Side-chain swaps in a minibinder against a rosid C2 domain-containing protein

The target is a C2 domain-containing protein from rosids, possibly a single domain of it: MAANFQTLEITVISAGNLQLNRKPISKNTSVTVRTDTNSQFRTTNMDTEGGAYPQWNEKLVLDLPTHSKSITVEVQCQTSYGVRTFATATIPASDFVGGYVPEGYLHFLSYRLRDYKGEKNGIINISVRMKVPEMYSSCESSTTVSPSMMGFPAAGNNSFGGNIAIGVPVWYGAYQKNY

The starting minibinder is: MITTVEARNEDGEEYRVEIERDEDGRARAARLYETDGDPDEEEAPEIEIRYDPDQPGHSDERFAQFLKARLLARGFPQLEDATTLDEIMAALAA

Backbone model:
């Protein structure tokens, strides 16, 4: 049994239009990215100059379990009571896992942030890249074959979630097509 | 160039889906806006997907698959059989 994680590189680029108490926030902010299993989280340094439009430009590396359904992005501010989360986004893992994903393919994504009542509070800008699991790093037999012959291995949604393999057939030539 | 379609997901939420193409007709961005709120208050989409056109491996086929996956996750099961951007937009418009 191998550890079934995918390494997620997420760059937390910036946020915009952040508010606290219906006013543009002026406090220092940071971002925590957390797996839905709470197995890992990573937090950026504080932005001290951007106010409602902070820029962190910070790469975070997480190991995402293969059964994870989502990650959570939590924007936090410094208060006299400590650090407080005031805006979040929950991002389905299907937004960046599954499908045909060549190594190093970079997704640029923006998501609506919401407060604890579900009301809109800003946007978060990220980039995401998935890395090949380390257990495959010693196997290079698949690096030279053109991926153009790859079909999707198992479309047909079985119990949802299984559909994430629809774009990943290239390095798993277990299916019948391998011209 | 921007192509737009309005659609309702299986939970009854209304969305506007935009596809932005460059001068060569290649897809470079997609945006999903909720239309049940006041658009004047916030102009940001629920999701924006953007790709660097110079990124190795970028293609409209991959763009379509990524867009489809994100829409399926947000309650558009009619897209299950769609494989191209045109098919996605047609299924949303139906």
């Amino acid at each position: 049994m191998a550890a079934n994680f995918q390494t997620l590189e997420i760059t937390v680029i910036s946020a915009g239009n952040l508010q606290l108490n219906r006013k543009p926030i002026s406090k220092n902010t940071s971002v925590t990215v957390r797996t839905d299993t709470n197995s890992q989280f990573r937090t950026t340094n504080m932005d001290t100059e951007g106010g409602a439009y902070p820029q962190w430009n910070e790469k975070l590396v997480l190991d995402l379990p293969t059964h994870s359904k989502s990650i959570t992005v939590e924007v936090q501010c410094q208060t006299s009571y400590g650090v407080r989360t005031f805006a979040t986004a929950t991002i389905p893992a299907s937004d960046f896992v599954g499908g045909y994903v060549p190594e190093g393919y970079l997704h640029f994504l923006s998501y609506r942030l919401r407060d604890y009542k579900g009301e809109k509070n800003g946007i978060i800008n990220i980039s995401v890249r998935m890395k090949v699991p380390e257990m495959y790093s010693s196997c290079e037999s698949s690096t030279t074959v053109s991926p153009s012959m790859m079909g999707f291995p198992a479309a047909g949604n079985n119990s949802f979630g299984g559909n994430i393999a629809i774009g990943v057939p290239v390095w798993y030539g277990a299916y019948q097509k391998n011209y | 160039m921007i192509t737009t379609v309005e659609a309702r997901n299986e939970d009854g939420e209304e969305y506007r889906v935009e596809i932005e193409r460059d001068e060569d007709g290649r897809a470079r961005a997609a945006r999903l806006y909720e239309t049940d709120g006041d658009p004047d208050e916030e102009e940001a989409p629920e999701i924006e997907i953007r790709y660097d056109p110079d990124q190795p491996g970028h293609s409209d086929e991959r763009f379509a698959q990524f867009l489809k996956a994100r829409l399926l996750a947000r309650g558009f099961p009619q897209l299950e059989d769609a494989t191209t951007l045109d098919e996605i937009m047609a299924a949303l418009a139906a």

All structures and binding effects described here are computed predictions rather than measurements.

The first candidate, Glu46Arg/Ile47Arg/Glu80Ala, has an estimated affinity far below that of the starting design, which remains the baseline. Glu46, on the binder's fourth strand, forms salt bridges with target Arg112 and Arg114. Arg46 loses them, and its backbone pairing slips from target Arg112 to Ser110. Charge repulsion plausibly pushes the strand out of register, outweighing a new bridge from binder Arg47 to target Asp95.

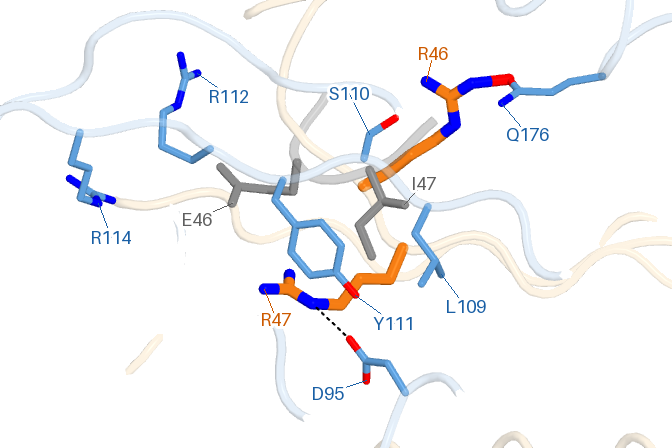
Glu46Arg/Ile47Arg, with old side chains in gray, new ones in orange, and target residues including Asp95, Arg112 and Arg114 in blue. Each close-up shows one of several predicted models, with close polar atoms joined by dashes; the text goes by what most predictions agree on, which may be fewer bonds.

Should the binder carry Glu42Asp/Glu48Met, its affinity is predicted to rise. Loop residue Glu42 has no stable partner, whereas the shorter Asp42 hydrogen-bonds to target Asn17 and forms a salt bridge with Arg112. Met48 keeps the strand's backbone bond to target Ser110 and adds packing against it. Either swap may be responsible, and both enter the baseline.

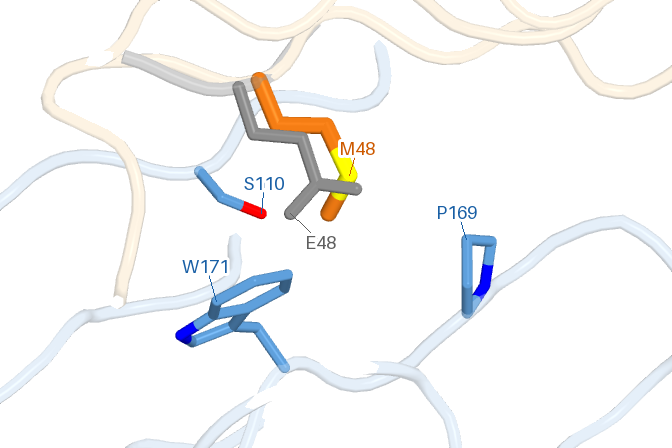
Glu48Met near target Ser110, Pro169 and Trp171, with the old binder laid onto the new pose.

The Glu41Trp/Glu46Tyr candidate is expected to bind far less avidly than the baseline. Tyr46 preserves the backbone bond to target Arg112 but cannot replace the salt bridges, and Trp41 finds no lasting contact. Binder Asp42 also loses its bond to target Asn17, and the pair is discarded.

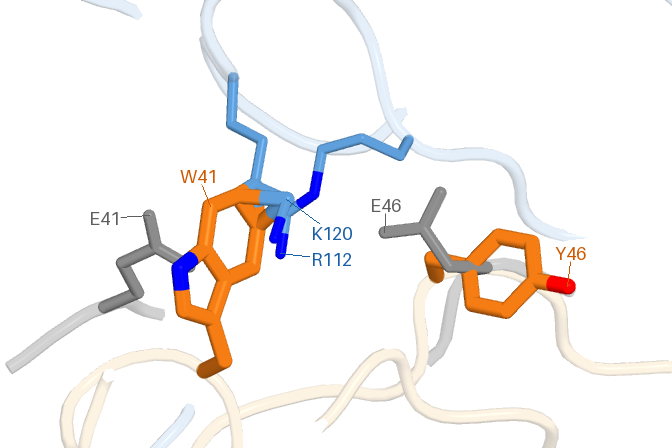
Glu41Trp/Glu46Tyr near target Arg112 and Lys120, with the old binder laid onto the new pose.

The affinity of Arg31Lys/Arg50Ser is estimated to be close to that of the baseline, which stands. Binder position 31 has no steady partner in either form. Ser50 retains the backbone pairing with target Phe108 and trades packing on that ring for a hydrogen bond to the Pro169 backbone, suggesting that the long arginine is dispensable.

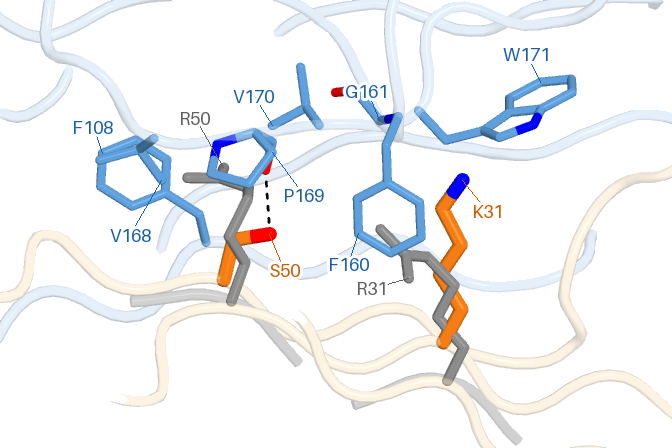
Arg31Lys/Arg50Ser with target Phe108, Pro169 and Trp171.

With Glu46Asn/Arg62Ile, affinity is expected to fall, so neither swap is kept. Neutral Asn46 holds the backbone of target Arg112 but gives up the salt bridges. On the binder's first helix, Ile62 lies against target Pro102 and Tyr105, where arginine met Val101 and Pro102. Since the helix still packs, the missing charge at 46 seems the likelier cause.

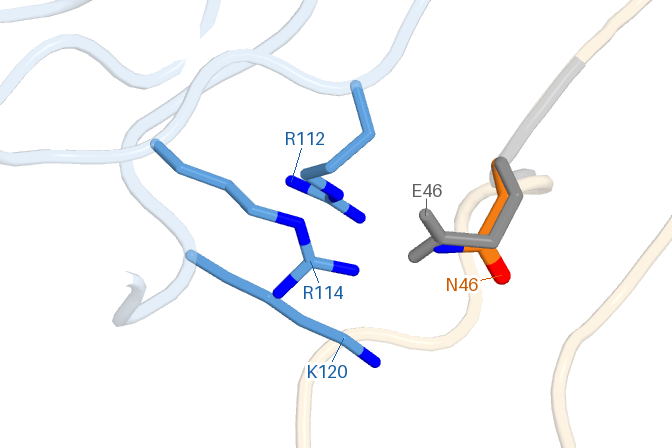
Glu46Asn beside target Arg112, Arg114 and Lys120.

The Glu46Pro/Arg50Phe candidate is predicted to bind much less avidly than the baseline. Proline has neither a charge nor an amide hydrogen to donate, and it only grazes target Ser110 through Arg112. Phe50 rests against target Phe108 and Tyr172, but both swapped positions lose their backbone bonds, which points to disrupted strand pairing.

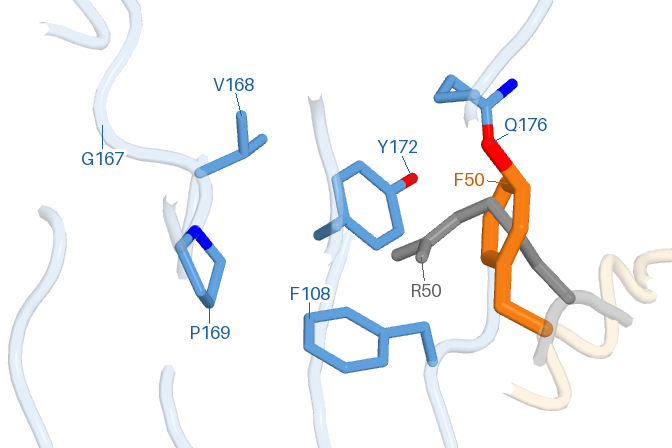
Arg50Phe with target Phe108, Pro169 and Tyr172.

For Glu41Trp/Arg62Val/Arg70Leu, estimated affinity is higher, and this candidate becomes the baseline. Where Glu41 had no steady contact, the broad indole of Trp41 lies against target Asn17, Gln19, Lys120 and Asn121. Val62 meets target Pro102 and Tyr105, while Leu70 gives up a salt bridge to target Asp95. As the pose shifts, binder Gln65 bonds to the backbone of target Tyr100, and binder Phe66 reaches target Phe96. No swap can be credited alone, and the idleness of Trp41 alongside Tyr46 suggests that its fit depends on context.

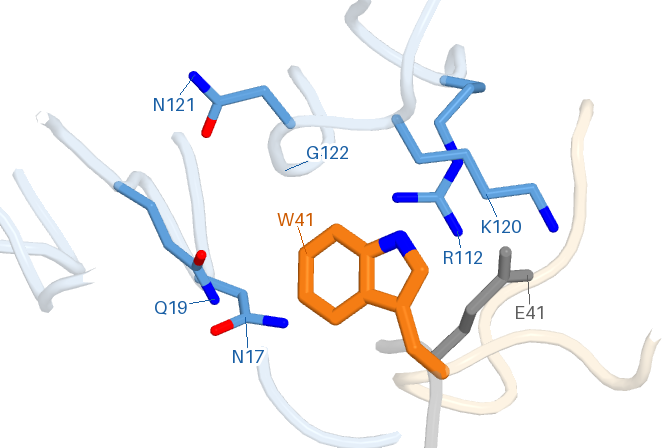
Glu41Trp among target Asn17, Gln19, Lys120 and Asn121.

Should the binder carry Asp42Gln/Glu43Pro/Arg74Leu, its predicted affinity drops sharply. No reliable pose emerges, so only the old contacts offer clues. The swaps remove the charges behind salt bridges at separate ends of the site, from binder Asp42 to target Arg112 and from binder Arg74 to target Asp95. Proline may also constrain the loop.

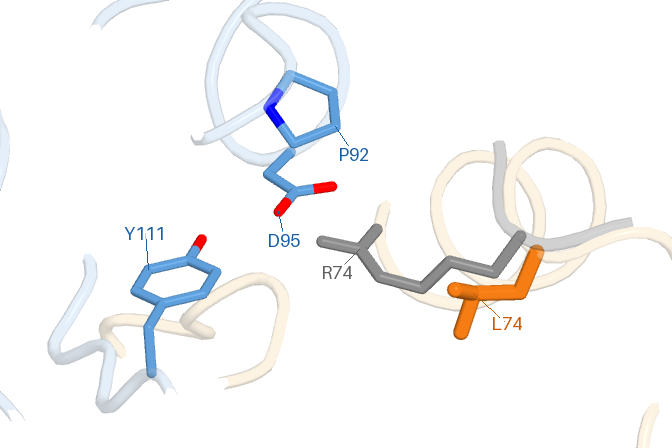
Arg74Leu near target Pro92, Asp95 and Tyr111, with the variant laid onto the earlier design's pose.

The Ala44Leu/Leu70Thr/Arg74Gln candidate is predicted to bind about as well as the baseline and is not adopted. Binder position 44 leaves target Tyr179 for Ile123 and a backbone bond to Arg112. Thr70 hydrogen-bonds to target Asp95 as Gln74 surrenders the salt bridge there, and binder Trp41 loses some packing. Gains and losses appear to cancel.

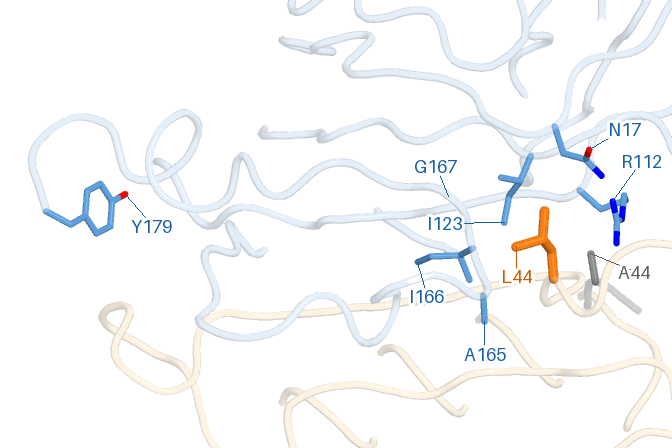
Ala44Leu with target Arg112, Ile123 and Tyr179.

The affinity of Glu34Ser/Ala44Arg/Leu70Lys is estimated to be lower than the baseline's. Glu34, on the binder's third strand, bridges to target Arg114 and Lys120, which serine cannot do. Arg44 reaches target Ile123 and Lys70 bonds to the backbone of target Asp95, but binder Trp41 sheds much of its packing. Removing an acid and adding a base near a basic patch is probably unfavorable.

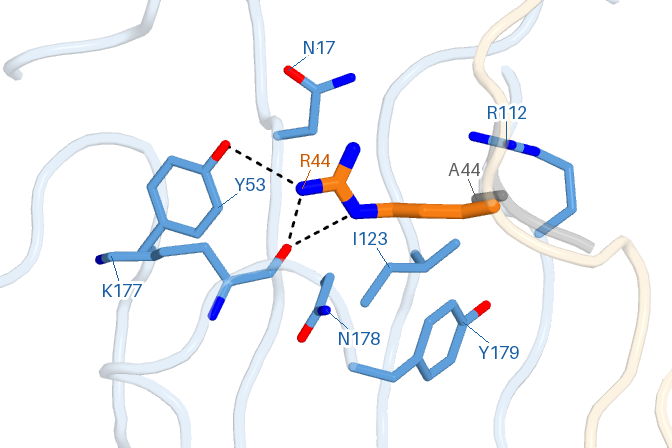
Ala44Arg with target Asn17, Arg112, Ile123 and Tyr179.

With Pro45Arg/Pro56His/Val62Tyr, affinity is expected to hold steady, and the baseline is unchanged. Tyr62 keeps valine's partners and adds a hydrogen bond to target His107. Arg45 loses proline's contact with target Tyr179, and His56 engages nothing consistently. The binder adopts a different pose, so individual effects are hard to read.

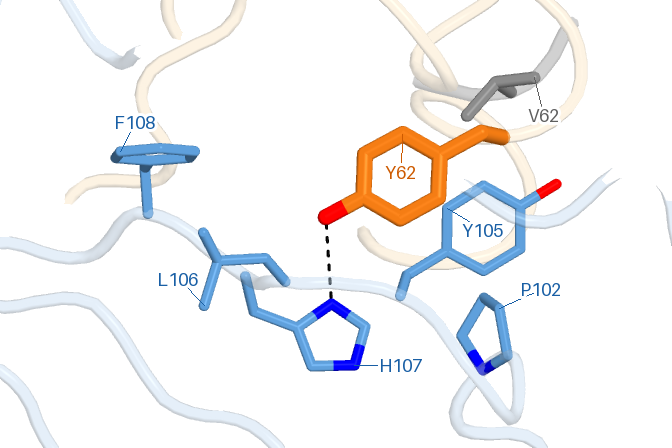
Val62Tyr near target Pro102, Tyr105 and His107, with the old binder laid onto the new pose.

The Glu46Asp/Gly57Ile candidate is predicted to bind less avidly than the baseline. Asp46 still bridges to target Arg112 and Arg114 but no longer to Lys120. Ile57 presses on target Pro102 and Tyr105, which glycine only brushed, while binder Tyr51 loses its hold on target His107. The acid's shorter reach, the bulkier loop, or both could account for the decline.

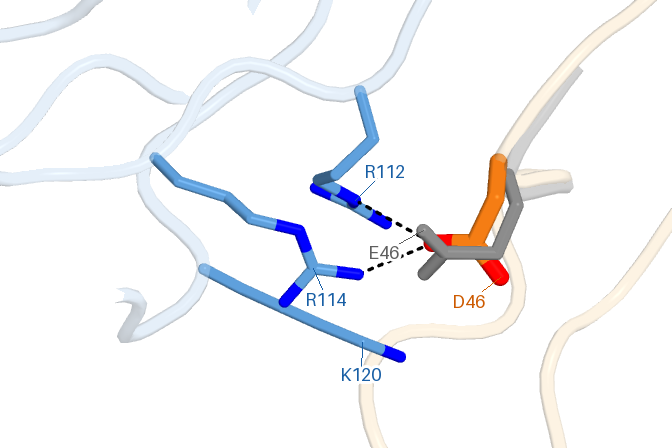
Glu46Asp beside target Arg112, Arg114 and Lys120.

For Arg31Leu/Pro45Phe, estimated affinity is below that of the baseline. Both original residues touch target Tyr179, and neither replacement does. Phe45 instead settles against target Ser110, Tyr111, Arg112 and Ile123. Accommodating that ring may come at a price, since binder Glu34 parts from target Arg114, and binder Trp41 from target Asn17 and Gln19.

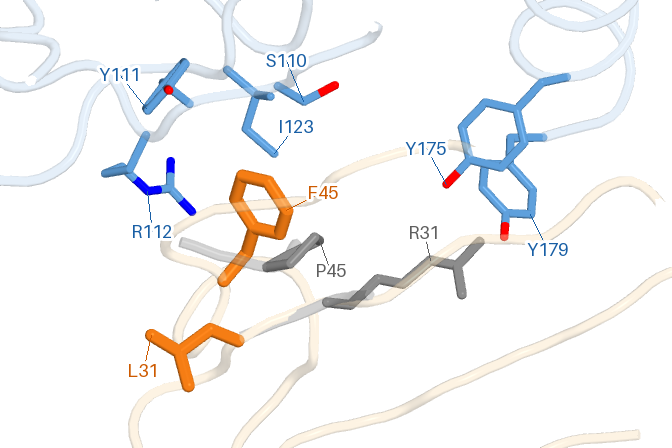
Arg31Leu/Pro45Phe with target Ser110, Arg112, Ile123 and Tyr179.

Should the binder carry Arg31Glu/Arg50Asp, its computed affinity stays about the same, and the baseline is retained. Glu31 drops a hydrogen bond to the backbone of target Tyr179. Asp50 leaves target Trp171 but still pairs with the Phe108 backbone. Tolerance of these charge reversals suggests that neither arginine side chain is essential.

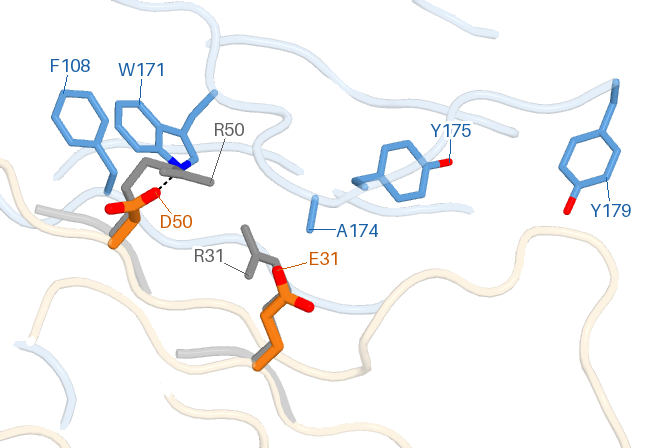
Arg31Glu/Arg50Asp with target Phe108, Trp171 and Tyr179.

The Asp40Trp/His58Ile candidate is predicted to bind less avidly than the baseline. Binder position 40 has no stable contact before or after. Ile58 still touches target Tyr105 but cannot reproduce histidine's hydrogen bond, and binder Trp41 slips from target Asn17 and Gln19. Either the missing polar bond or a disturbed loop could be at fault.

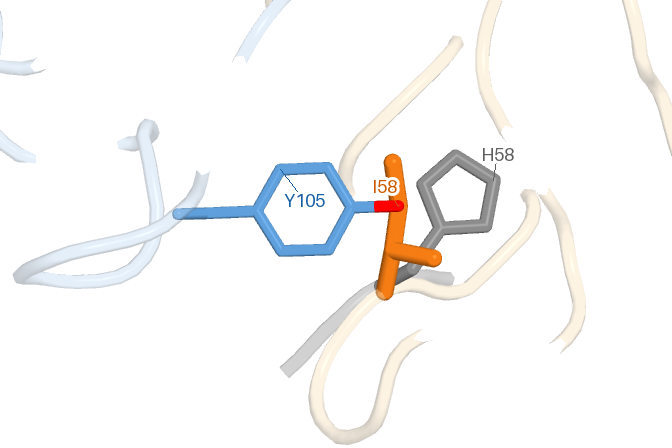
His58Ile beside target Tyr105.

The affinity of Glu46Gln/Tyr51Ile/Gln65Asn is estimated to fall short of the baseline's. Gln46 offers a hydrogen bond to target Arg114 in place of the salt bridges. Ile51 keeps its packing but lacks the hydroxyl for bonding to target His107, and the shorter Asn65 hardly reaches target Tyr100. Each swap erodes a polar contact, so the cost cannot be apportioned.

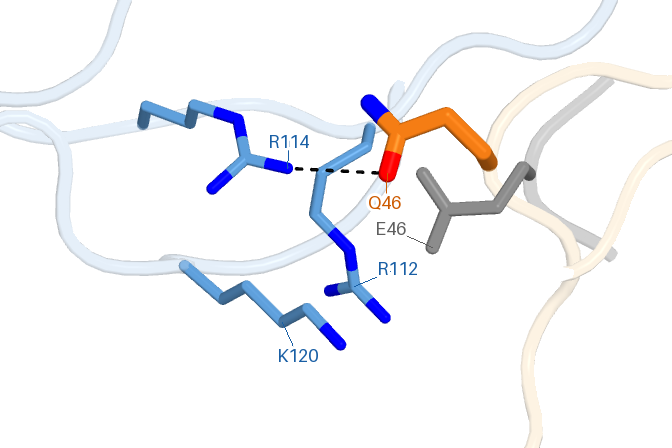
Glu46Gln beside target Arg112, Arg114 and Lys120.

With Asp42Tyr/Val62Phe, affinity is predicted to fall steeply. Tyr42 leans on target Asn17 without aspartate's hydrogen bond or its bridge to target Arg112, and binder Trp41 loses much of its packing. Phe62 spreads across target Tyr100, Val101, Pro102 and Tyr105. Because an aromatic ring at 62 was tolerated earlier, albeit in another pose, suspicion falls mainly on position 42.

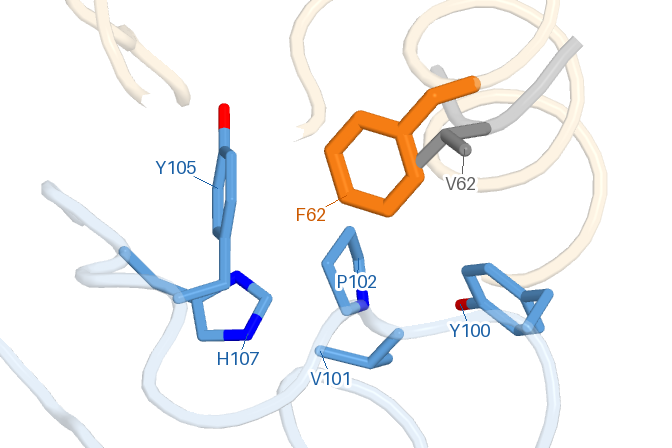
Val62Phe with target Tyr100, Val101, Pro102 and Tyr105.

The Ile49Val/Asp52Ser candidate is expected to bind about as well as the baseline and is not carried forward. The smaller Val49 still contacts target Leu109, and binder position 52 has no steady partner either way. The binder's helix exchanges some contacts along the target loop from Gly98 to Val101, apparently with little net effect.

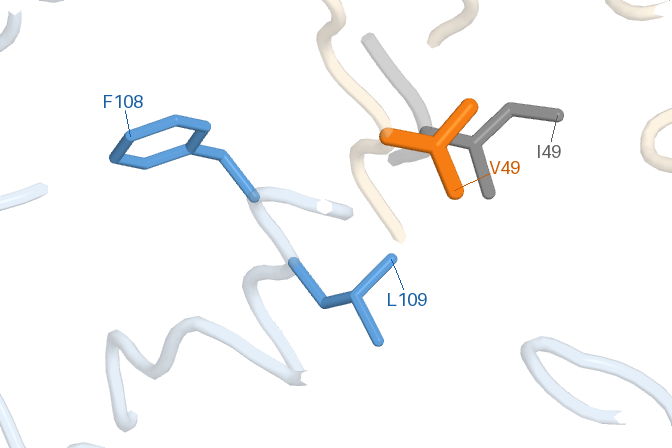
Ile49Val beside target Phe108 and Leu109.

The best design overall carries Glu41Trp/Glu42Asp/Glu48Met/Arg62Val/Arg70Leu and is predicted to bind far better than the starting design. Its sequence is: MITTVEARNEDGEEYRVEIERDEDGRARAARLYETDGDPDWDEAPEIMIRYDPDQPGHSDEVFAQFLKALLLARGFPQLEDATTLDEIMAALAA

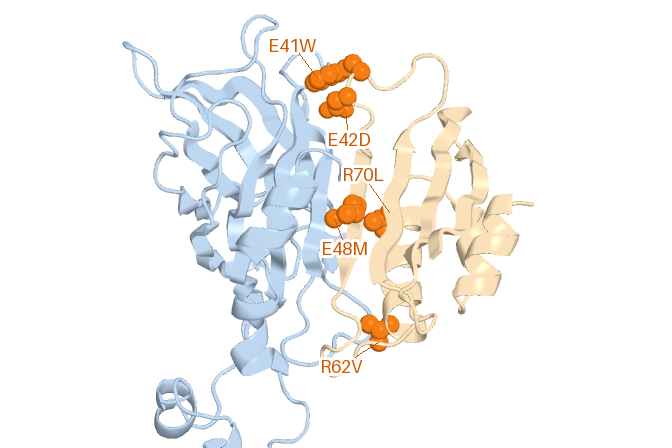
The final complex, with the target in pale blue, the binder in pale orange, and side chains that differ from the start as orange spheres.

The predictions favor a binder whose fourth strand pairs through the backbone at positions 46, 48 and 50 with target Arg112, Ser110 and Phe108, with aliphatic residues at 47 and 49 against target Tyr111 and Leu109. They also favor acids facing the target's Arg112, Arg114 and Lys120, namely glutamate at 34 and 46 and aspartate at 42. Every candidate that replaces Glu46 fares worse, although none changes it alone. Nearby, the best design lays Trp41 across target Asn17, Gln19, Lys120 and Asn121.

Elsewhere, the favored binder combines packing with hydrogen bonds, setting Tyr51 on target His107, His58 on target Tyr105 and Gln65 on target Tyr100. Its Val62 and Phe66 supply nonpolar surface, and its Arg74 pairs with target Asp95, while side chains at 31 and 50 appear permissive. The models argue against proline in the pairing strand, lost acids or added positive charge near the target's basic patch, and bulky loop residues whose new contacts come at the expense of established salt bridges and hydrogen bonds.